Editing a nanobody against dihydroneopterin aldolase

The target is dihydroneopterin aldolase from Alphaproteobacteria: MSPSSVHGVRHILVSDLEFAMQIGAYHHEKGRMQRVRINLDLTVPDTPVDDHRLASVLDYCALVDRIRGHAVQGHVHLVETLAERIAALCLEDERVLHARIRVEKLEAIEDAAAAGVEIERRRG

The starting nanobody, numbered sequentially along its chain: EVQLVESGGGQVETGGSLRLSCQASGSTFSNYFMAWFRQRPGKEREFVATISGYGGETTYGSSVKGRFTISRDNAKSTVYLQMNSLKPEDTAVYYCYAQGQKRESWGQGTQVTVSS

Co-folded model of the target and the binder:
Amino acid sequence: MSPSSVHGVRHILVSDLEFAMQIGAYHHEKGRMQRVRINLDLTVPDTPVDDHRLASVLDYCALVDRIRGHAVQGHVHLVETLAERIAALCLEDERVLHARIRVEKLEAIEDAAAAGVEIERRRG
Amino acid sequence: EVQLVESGGGQVETGGSLRLSCQASGSTFSNYFMAWFRQRPGKEREFVATISGYGGETTYGSSVKGRFTISRDNAKSTVYLQMNSLKPEDTAVYYCYAQGQKRESWGQGTQVTVSS
């Protein structure tokens, strides 16, 4: 039997995930919730999918809840720190080869829609 | 919009137990990330426990792990916090929390007082 070759990649996307958390480096930001927006683009091997088996694909709903769980555990000073933690969570699934993570504060600049960071991390 | 109502708070002696309940309105409760937070006197609000809407994974704050248990009953749209081996340091207002994509909801809180 020829192996089911992983010749390509599949992108798992979570777009515009929004929730409130404690974030920010300035003193006036301590103790208050701010809205963040997160975008994920995860590269995984394009392996065969079994329509009747959820484990044949990455469970992005569970991943999102893990992200929420880590975000509410305490005040995060920098968006870079949150992005690093999210990338680490994404890479815990060995199928994730590369993770592109964007984290934006929606209330940081009065007349801007968002301000934040985008990072890319790869396995290895 | 989700409305959250906590109950089960009260006064208890050190070493005692309480069970908090949070009733949520809405038929989509099973999808909601749920949590308990608390605000101790003079402190900022802090997380206590979380429970995923997908698969039921739970997490706990280090000061309560092993003593508190979060659970949910999706048929009753209710999340619980079982608090055992209570300490005076657990005295706080406890808040139920639900988070969706575009909105989060807080309950009004229930007071837990642990006497020495």

Every structure and binding outcome here is a computer prediction, not a measurement.

Problem: Is the variant with S52T and Q101R a predicted improvement over the starting design?

Solution: No, it's a step backward. The binder's Ser52, in CDR2, hydrogen-bonds to the target's helical Asp65, while Gln101 in CDR3 has no steady partner. The variant cannot be placed reliably, so contacts cannot show which edit is responsible. The starting design remains the incumbent.

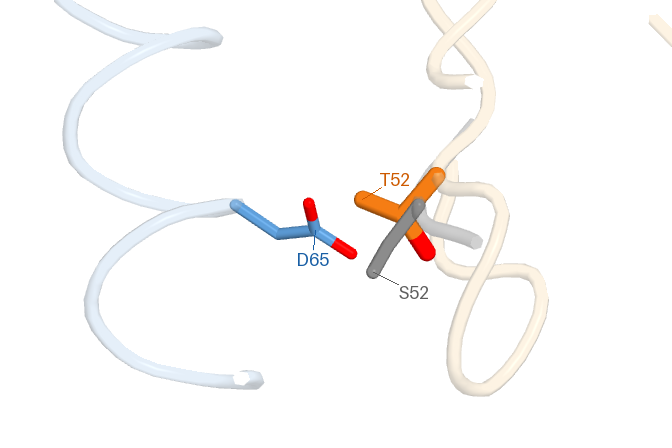
S52T beside target Asp65, with the old side chain gray, the new one orange and target residues blue. Only one of the repeated predictions is pictured each time, with dashes for its possible hydrogen bonds; only those that persist from model to model count as bonds in the text.

Problem: Is K102R a predicted upgrade?

Solution: Yes, an upgrade. Lys102 in CDR3 only grazes the target's Glu18 and Arg35. Arginine forms a salt bridge with Glu18 and hydrogen-bonds to the backbone of target Asp16, while its own backbone bonds to Arg35. Its broad guanidinium group probably bridges these acceptors better than lysine's amine. This variant becomes the incumbent.

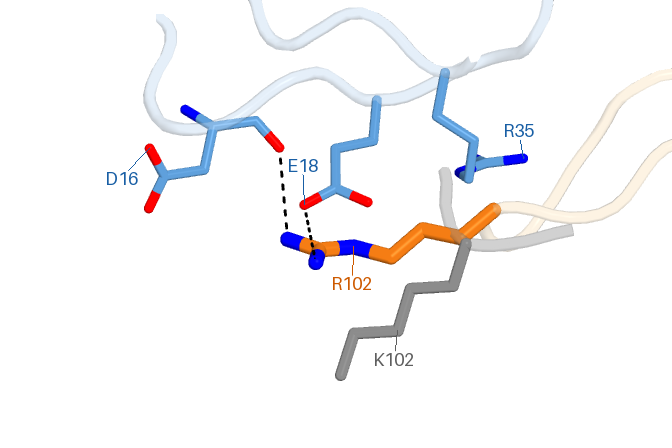
K102R with target Asp16, Glu18 and Arg35.

Problem: Weaker or stronger in the model: the binder with E57W and R102N?

Solution: Weaker. Trp57 lies against the target's Asp65 and Arg66 but cannot replace Glu57's salt bridge to Arg66. Asn102 keeps the backbone bond to target Arg35 and gives up Asp16 and Glu18. Each edit removes a charge pair, so either could be costly.

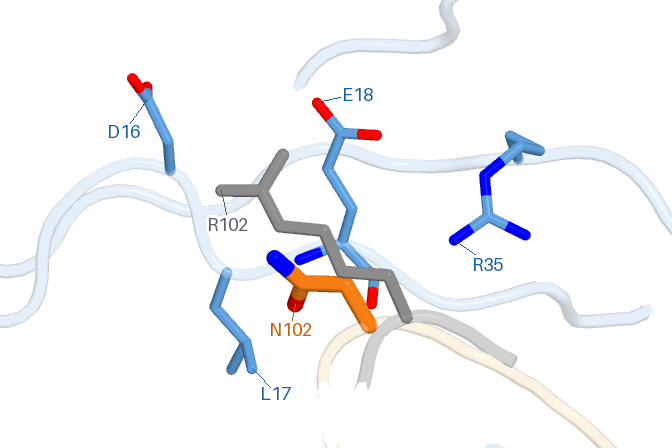
R102N with target Asp16, Leu17, Glu18 and Arg35.

Problem: Is the T59Y variant expected to improve on the incumbent?

Solution: No, it's a step backward. In CDR2, tyrosine turns threonine's glancing contact with target Gln73 into real packing. However, the binder's Phe33, Phe37 and Gln99 lose contact with the target's Asp65, Val72 and Arg68, respectively. Despite new hydrogen bonds elsewhere, the ring may unsettle the fit along this helix.

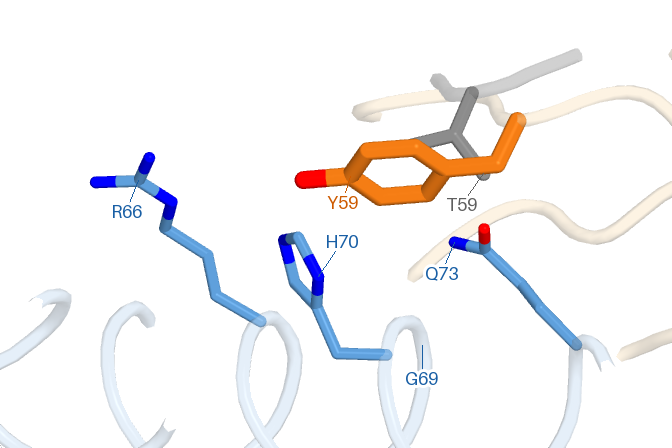
T59Y with target Arg66, Gly69, His70 and Gln73.

Problem: Is S52D with Y54E a predicted upgrade?

Solution: No, a large downgrade. In the incumbent, Ser52 bonds to the target's Asp65, and Tyr54 rests against its Cys61 and Asp65. The variant has no dependable pose, plausibly because two new carboxylates would face an acidic residue.

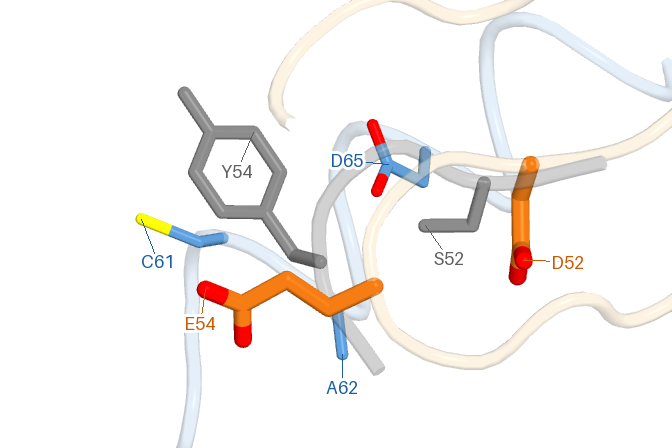
S52D and Y54E with target Cys61, Ala62 and Asp65.

Problem: Weaker or stronger in the model: the binder with Y54M and Y97L?

Solution: Much weaker. Met54 loses the ring's contact with target Cys61 and only brushes Asp65, and the binder's Ser52 loses its bond to that aspartate. Position 97 in CDR3 makes only faint contacts before and after. The lost CDR2 packing is the likelier cause, though neither edit is isolated.

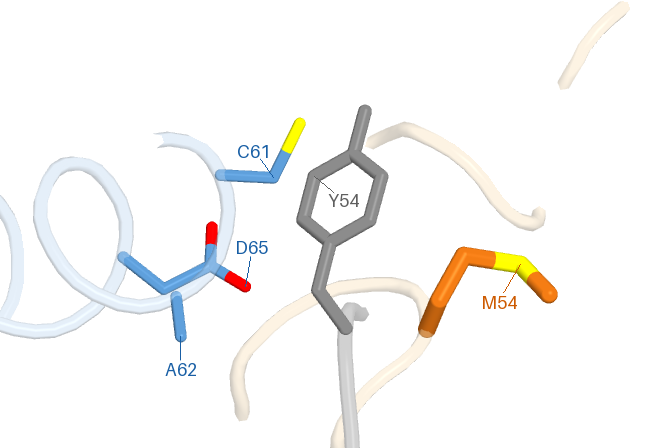
Y54M with target Cys61, Ala62 and Asp65.

Problem: Is the variant with F33D and G53R a predicted improvement over the incumbent?

Solution: No, it's a long step backward. Phe33 in CDR1 covers the target's Asp65, Arg68, Gly69 and Val72, and Gly53's backbone bonds to Asp65. No reliable complex emerges. Aspartate likely suits that partly nonpolar patch poorly, and arginine may crowd the loop.

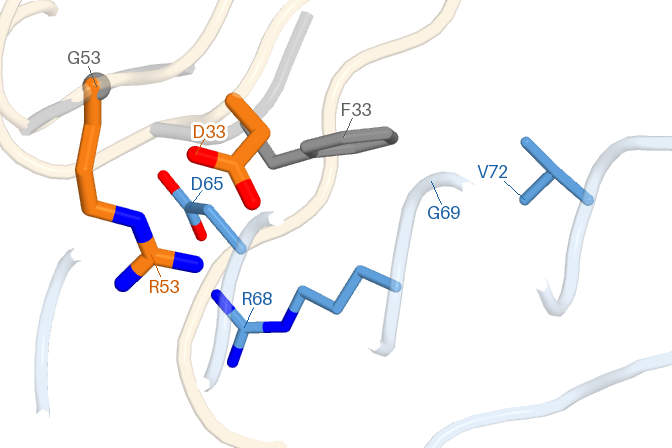
F33D and G53R, overlaid on the incumbent's pose, with target Asp65, Arg68, Gly69 and Val72.

Problem: Is G55L with T59Y a predicted upgrade?

Solution: Yes, an upgrade. Gly55 has no steady contact, whereas leucine nestles against the target's Ala62, Asp65 and Arg66 and bonds to Asp65 through its backbone. Tyr59 now spans target Gly69, His70 and Gln73. Since T59Y alone loses to the same incumbent, Leu55 makes the difference, perhaps by seating CDR2 so that the ring fits. Both edits are carried forward.

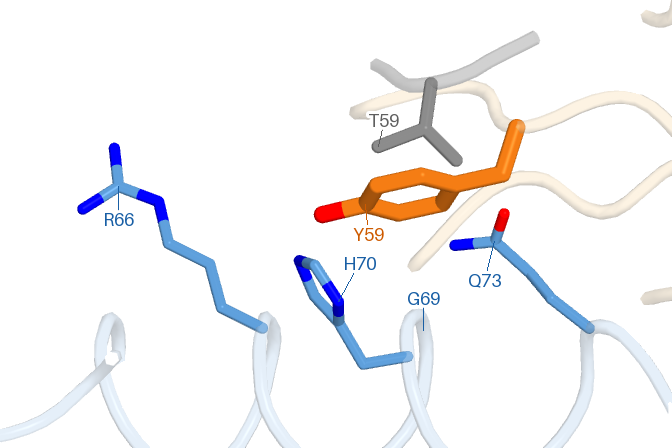
T59Y with target Arg66, Gly69, His70 and Gln73.

Problem: Weaker or stronger in the model: the binder with Q101G?

Solution: Neither. This CDR3 position has no lasting target contact as glutamine or glycine, which probably explains the tie. A backbone bond from the binder's Arg45 to target Gln22 disappears at no clear cost. The incumbent keeps Gln101.

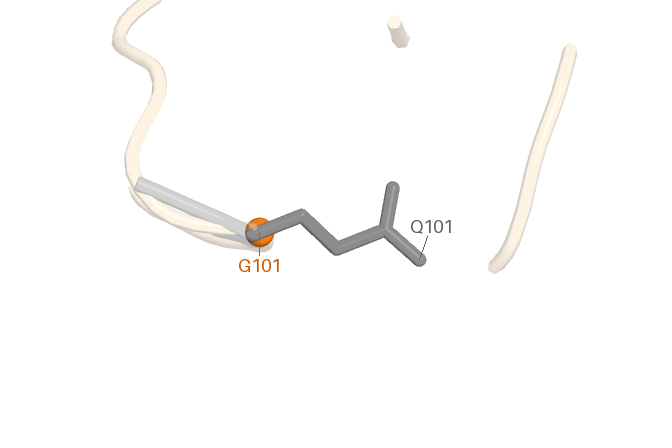
Q101G, with no target residue near enough to draw.

Problem: Is the variant with S52E, L55I and G56A expected to improve on the incumbent?

Solution: No, it's a long step backward. All three positions meet the target's Asp65: Ser52 by a hydrogen bond, Leu55 by packing and a backbone bond, and Gly56 only lightly. The variant has no trustworthy pose. Repulsion from Glu52 is a reasonable suspect, but the edits cannot be separated.

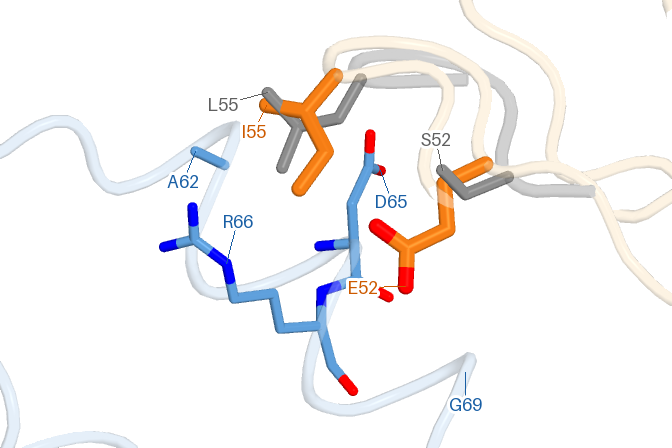
L55I and S52E with target Ala62, Asp65, Arg66 and Gly69.

Problem: Is S52D with L55I a predicted upgrade?

Solution: No, a large downgrade. Asp52 replaces a hydrogen bond with a like charge beside the target's Asp65. Ile55, branched closer to the backbone, loses leucine's contacts except for a faint one with target Arg66. The binder's Gly53 also lets go of Asp65. Charge and shape probably both contribute.

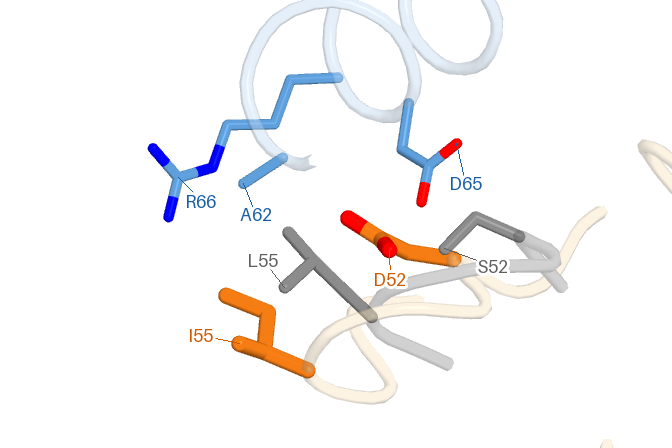
L55I and S52D with target Ala62, Asp65 and Arg66.

Problem: Weaker or stronger in the model: the binder with L55G, Y97K and E104Y?

Solution: Much weaker. The edits remove the leucine from the target helix, the Tyr97 ring from target Met33, and the Glu104 carboxylate that pairs with target Arg35. The model finds no convincing pose, perhaps because CDR2 and CDR3 lose support together.

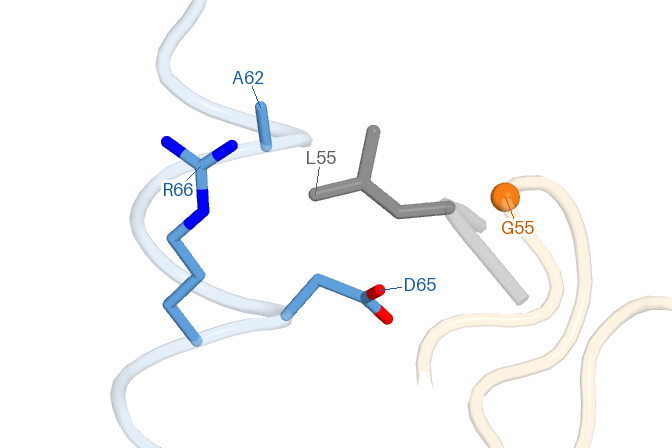
L55G, overlaid on the incumbent's pose, with target Ala62, Asp65 and Arg66.

Problem: Is the variant with F33L, S52T and G56F a predicted improvement over the incumbent?

Solution: Yes, a large improvement. Leu33 keeps phenylalanine's contacts with the target's Arg68 and Val72 but leaves Gly69. Thr52 preserves the hydrogen bond to target Asp65 and adds packing against it. Phe56, like the glycine before it, only skims Asp65. These small contact changes do not explain so large a gain or single out an edit. All three join the incumbent.

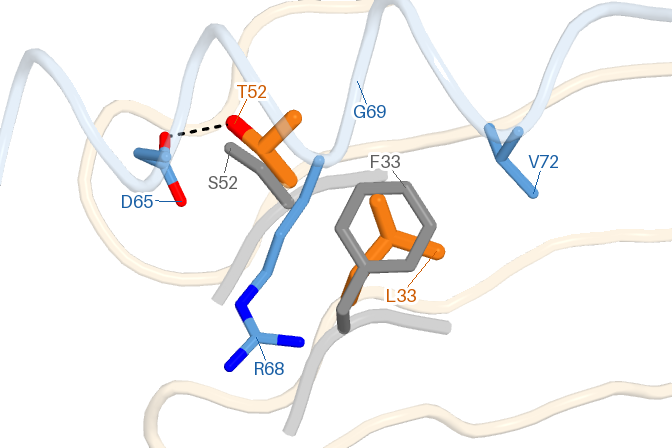
F33L and S52T with target Asp65, Arg68, Gly69 and Val72.

Problem: Is T52I with Y59A a predicted upgrade?

Solution: No, a large downgrade. Ile52 touches the target's Asp65 and Gly69 but lacks threonine's hydroxyl, and the backbone bonds from the binder's Gly53 and Tyr54 to Asp65 vanish too. Ala59 retains target Gln73 but loses Gly69 and His70. Both the polar network and the ring's coverage may matter.

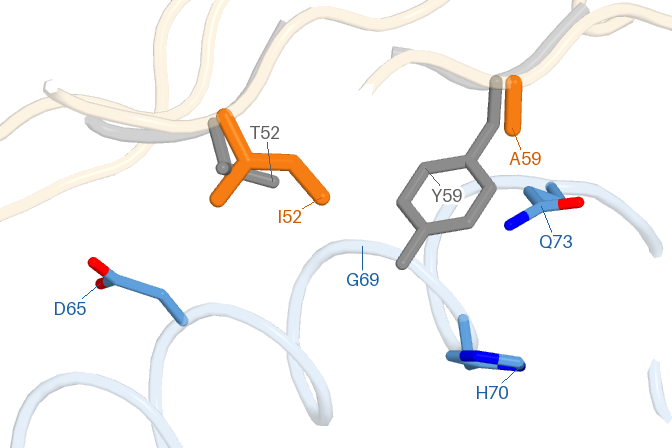
Y59A and T52I with target Asp65, Gly69, His70 and Gln73.

Problem: Weaker or stronger in the model: the binder with Y54S and E104Y?

Solution: Weaker. Tyr54 by now hydrogen-bonds to the target's Asp59 and covers its Cys61 and Ala62, whereas serine reaches only Asp65. Tyr104 lies against target Ala20 and Met33 but forfeits glutamate's salt bridge to Arg35 and its bond to the Ala20 backbone. Either loss could account for the decline.

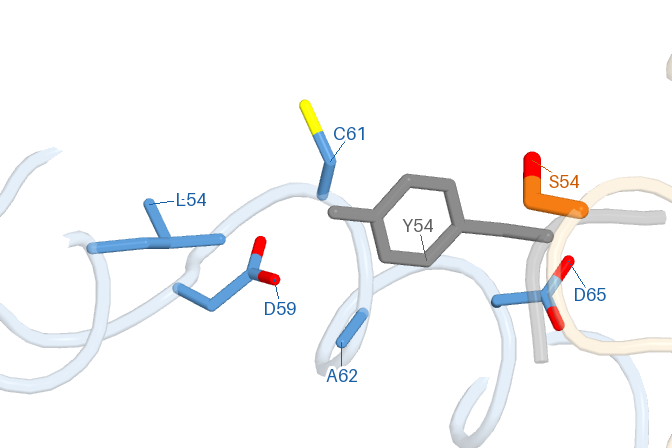
Y54S with target Leu54, Asp59, Cys61, Ala62 and Asp65.

Problem: Is the variant with L55F and E57G expected to improve on the incumbent?

Solution: No, it's a step backward. Phe55 keeps leucine's contacts with the target's Ala62 and Asp65 but misses Arg66, and Gly57 drops the salt bridge to that same arginine. Leaving Arg66 without either partner is the likely cost.

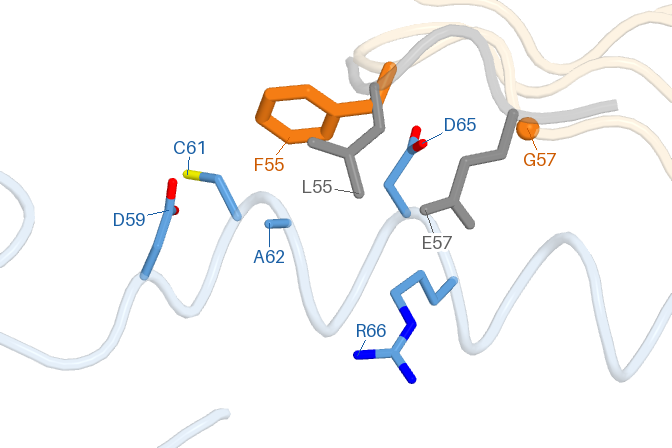
L55F and E57G with target Asp59, Cys61, Ala62, Asp65 and Arg66.

Problem: Is L55E a predicted upgrade?

Solution: No, a downgrade. Glutamate gains a salt bridge with the target's Arg66 and keeps the backbone bond to Asp65. Yet of leucine's packing only the contact with target Ala62 remains, and the new charge sits close to Asp65. The salt bridge apparently does not repay those costs.

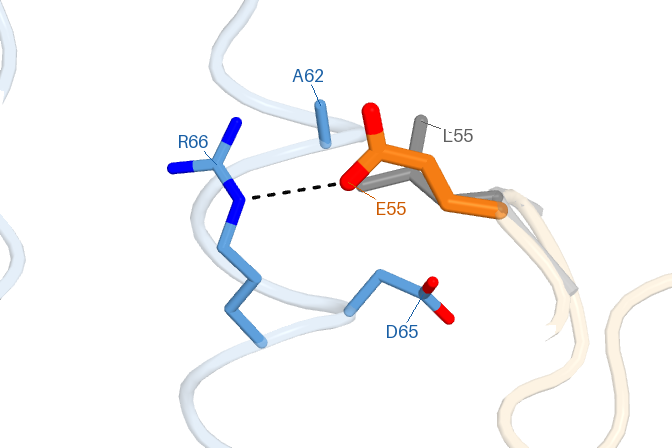
L55E with target Ala62, Asp65 and Arg66.

Problem: Weaker or stronger in the model: the binder with L33F?

Solution: Weaker. Phenylalanine touches the target's Gly69 as well as the Arg68 and Val72 that leucine reaches, so lost contacts are not the explanation. Leucine may simply fit more comfortably. This reversal isolates Leu33 as helpful in the incumbent.

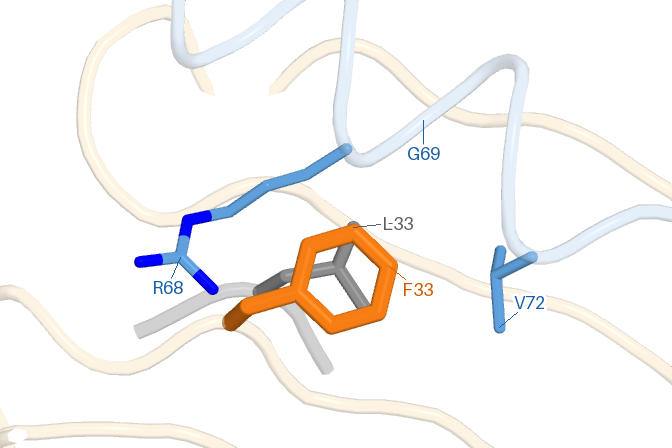
L33F with target Arg68, Gly69 and Val72.

Problem: Is the variant with L33T and Y59F a predicted improvement over the incumbent?

Solution: No, it's a step backward. Phe59 covers the target's Gly69, His70 and Gln73 just as tyrosine does. The shorter Thr33 loses target Val72 and only grazes Asp65 and Arg68, and the binder's Gln99 and Arg102 lose bonds to the target backbone. Position 33 is the likelier cause, though it is not isolated.

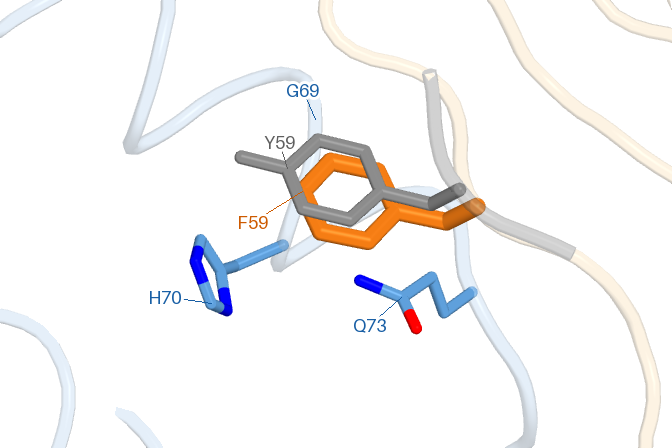
Y59F with target Gly69, His70 and Gln73.

The best design overall carries F33L, S52T, G55L, G56F, T59Y and K102R. It has a confidently modelled interface and is predicted to bind far better than the start.

Its sequence is: EVQLVESGGGQVETGGSLRLSCQASGSTFSNYLMAWFRQRPGKEREFVATITGYLFETYYGSSVKGRFTISRDNAKSTVYLQMNSLKPEDTAVYYCYAQGQRRESWGQGTQVTVSS

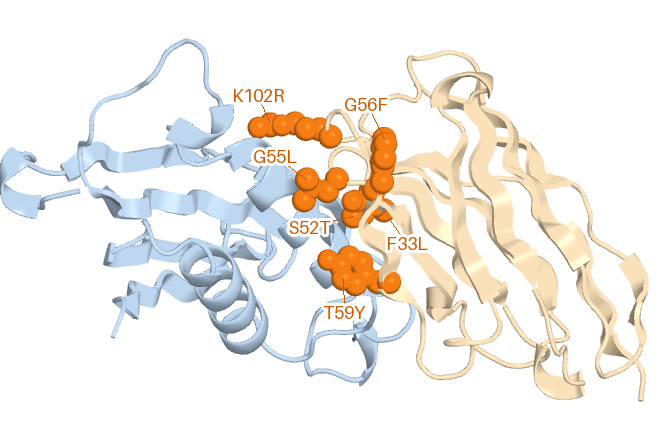
The final complex, with the target pale blue, the binder pale orange and side chains that differ from the start as orange spheres.

The predictions favor a binder that surrounds the target's Asp65 with hydrogen-bond donors: a small hydroxyl side chain at binder position 52 and the backbones of residues 53 to 55. Along the same helix, they favor leucine at binder positions 33 and 55, tyrosine at 54 and, with Leu55 present, a ring at 59. The framework's Phe37 and Phe47 help cover target Val72.

The favored charge pairs are binder Glu57 with target Arg66, binder Arg102 with target Glu18, and binder Glu104 with target Arg35. Support is firmest for Arg102, Leu33 and Leu55, whose effects are isolated, while the role of Phe56 is unresolved. The predictions argue against acidic side chains near target Asp65, against trading salt bridges for bulk, and against assuming that a larger contact surface means a better fit.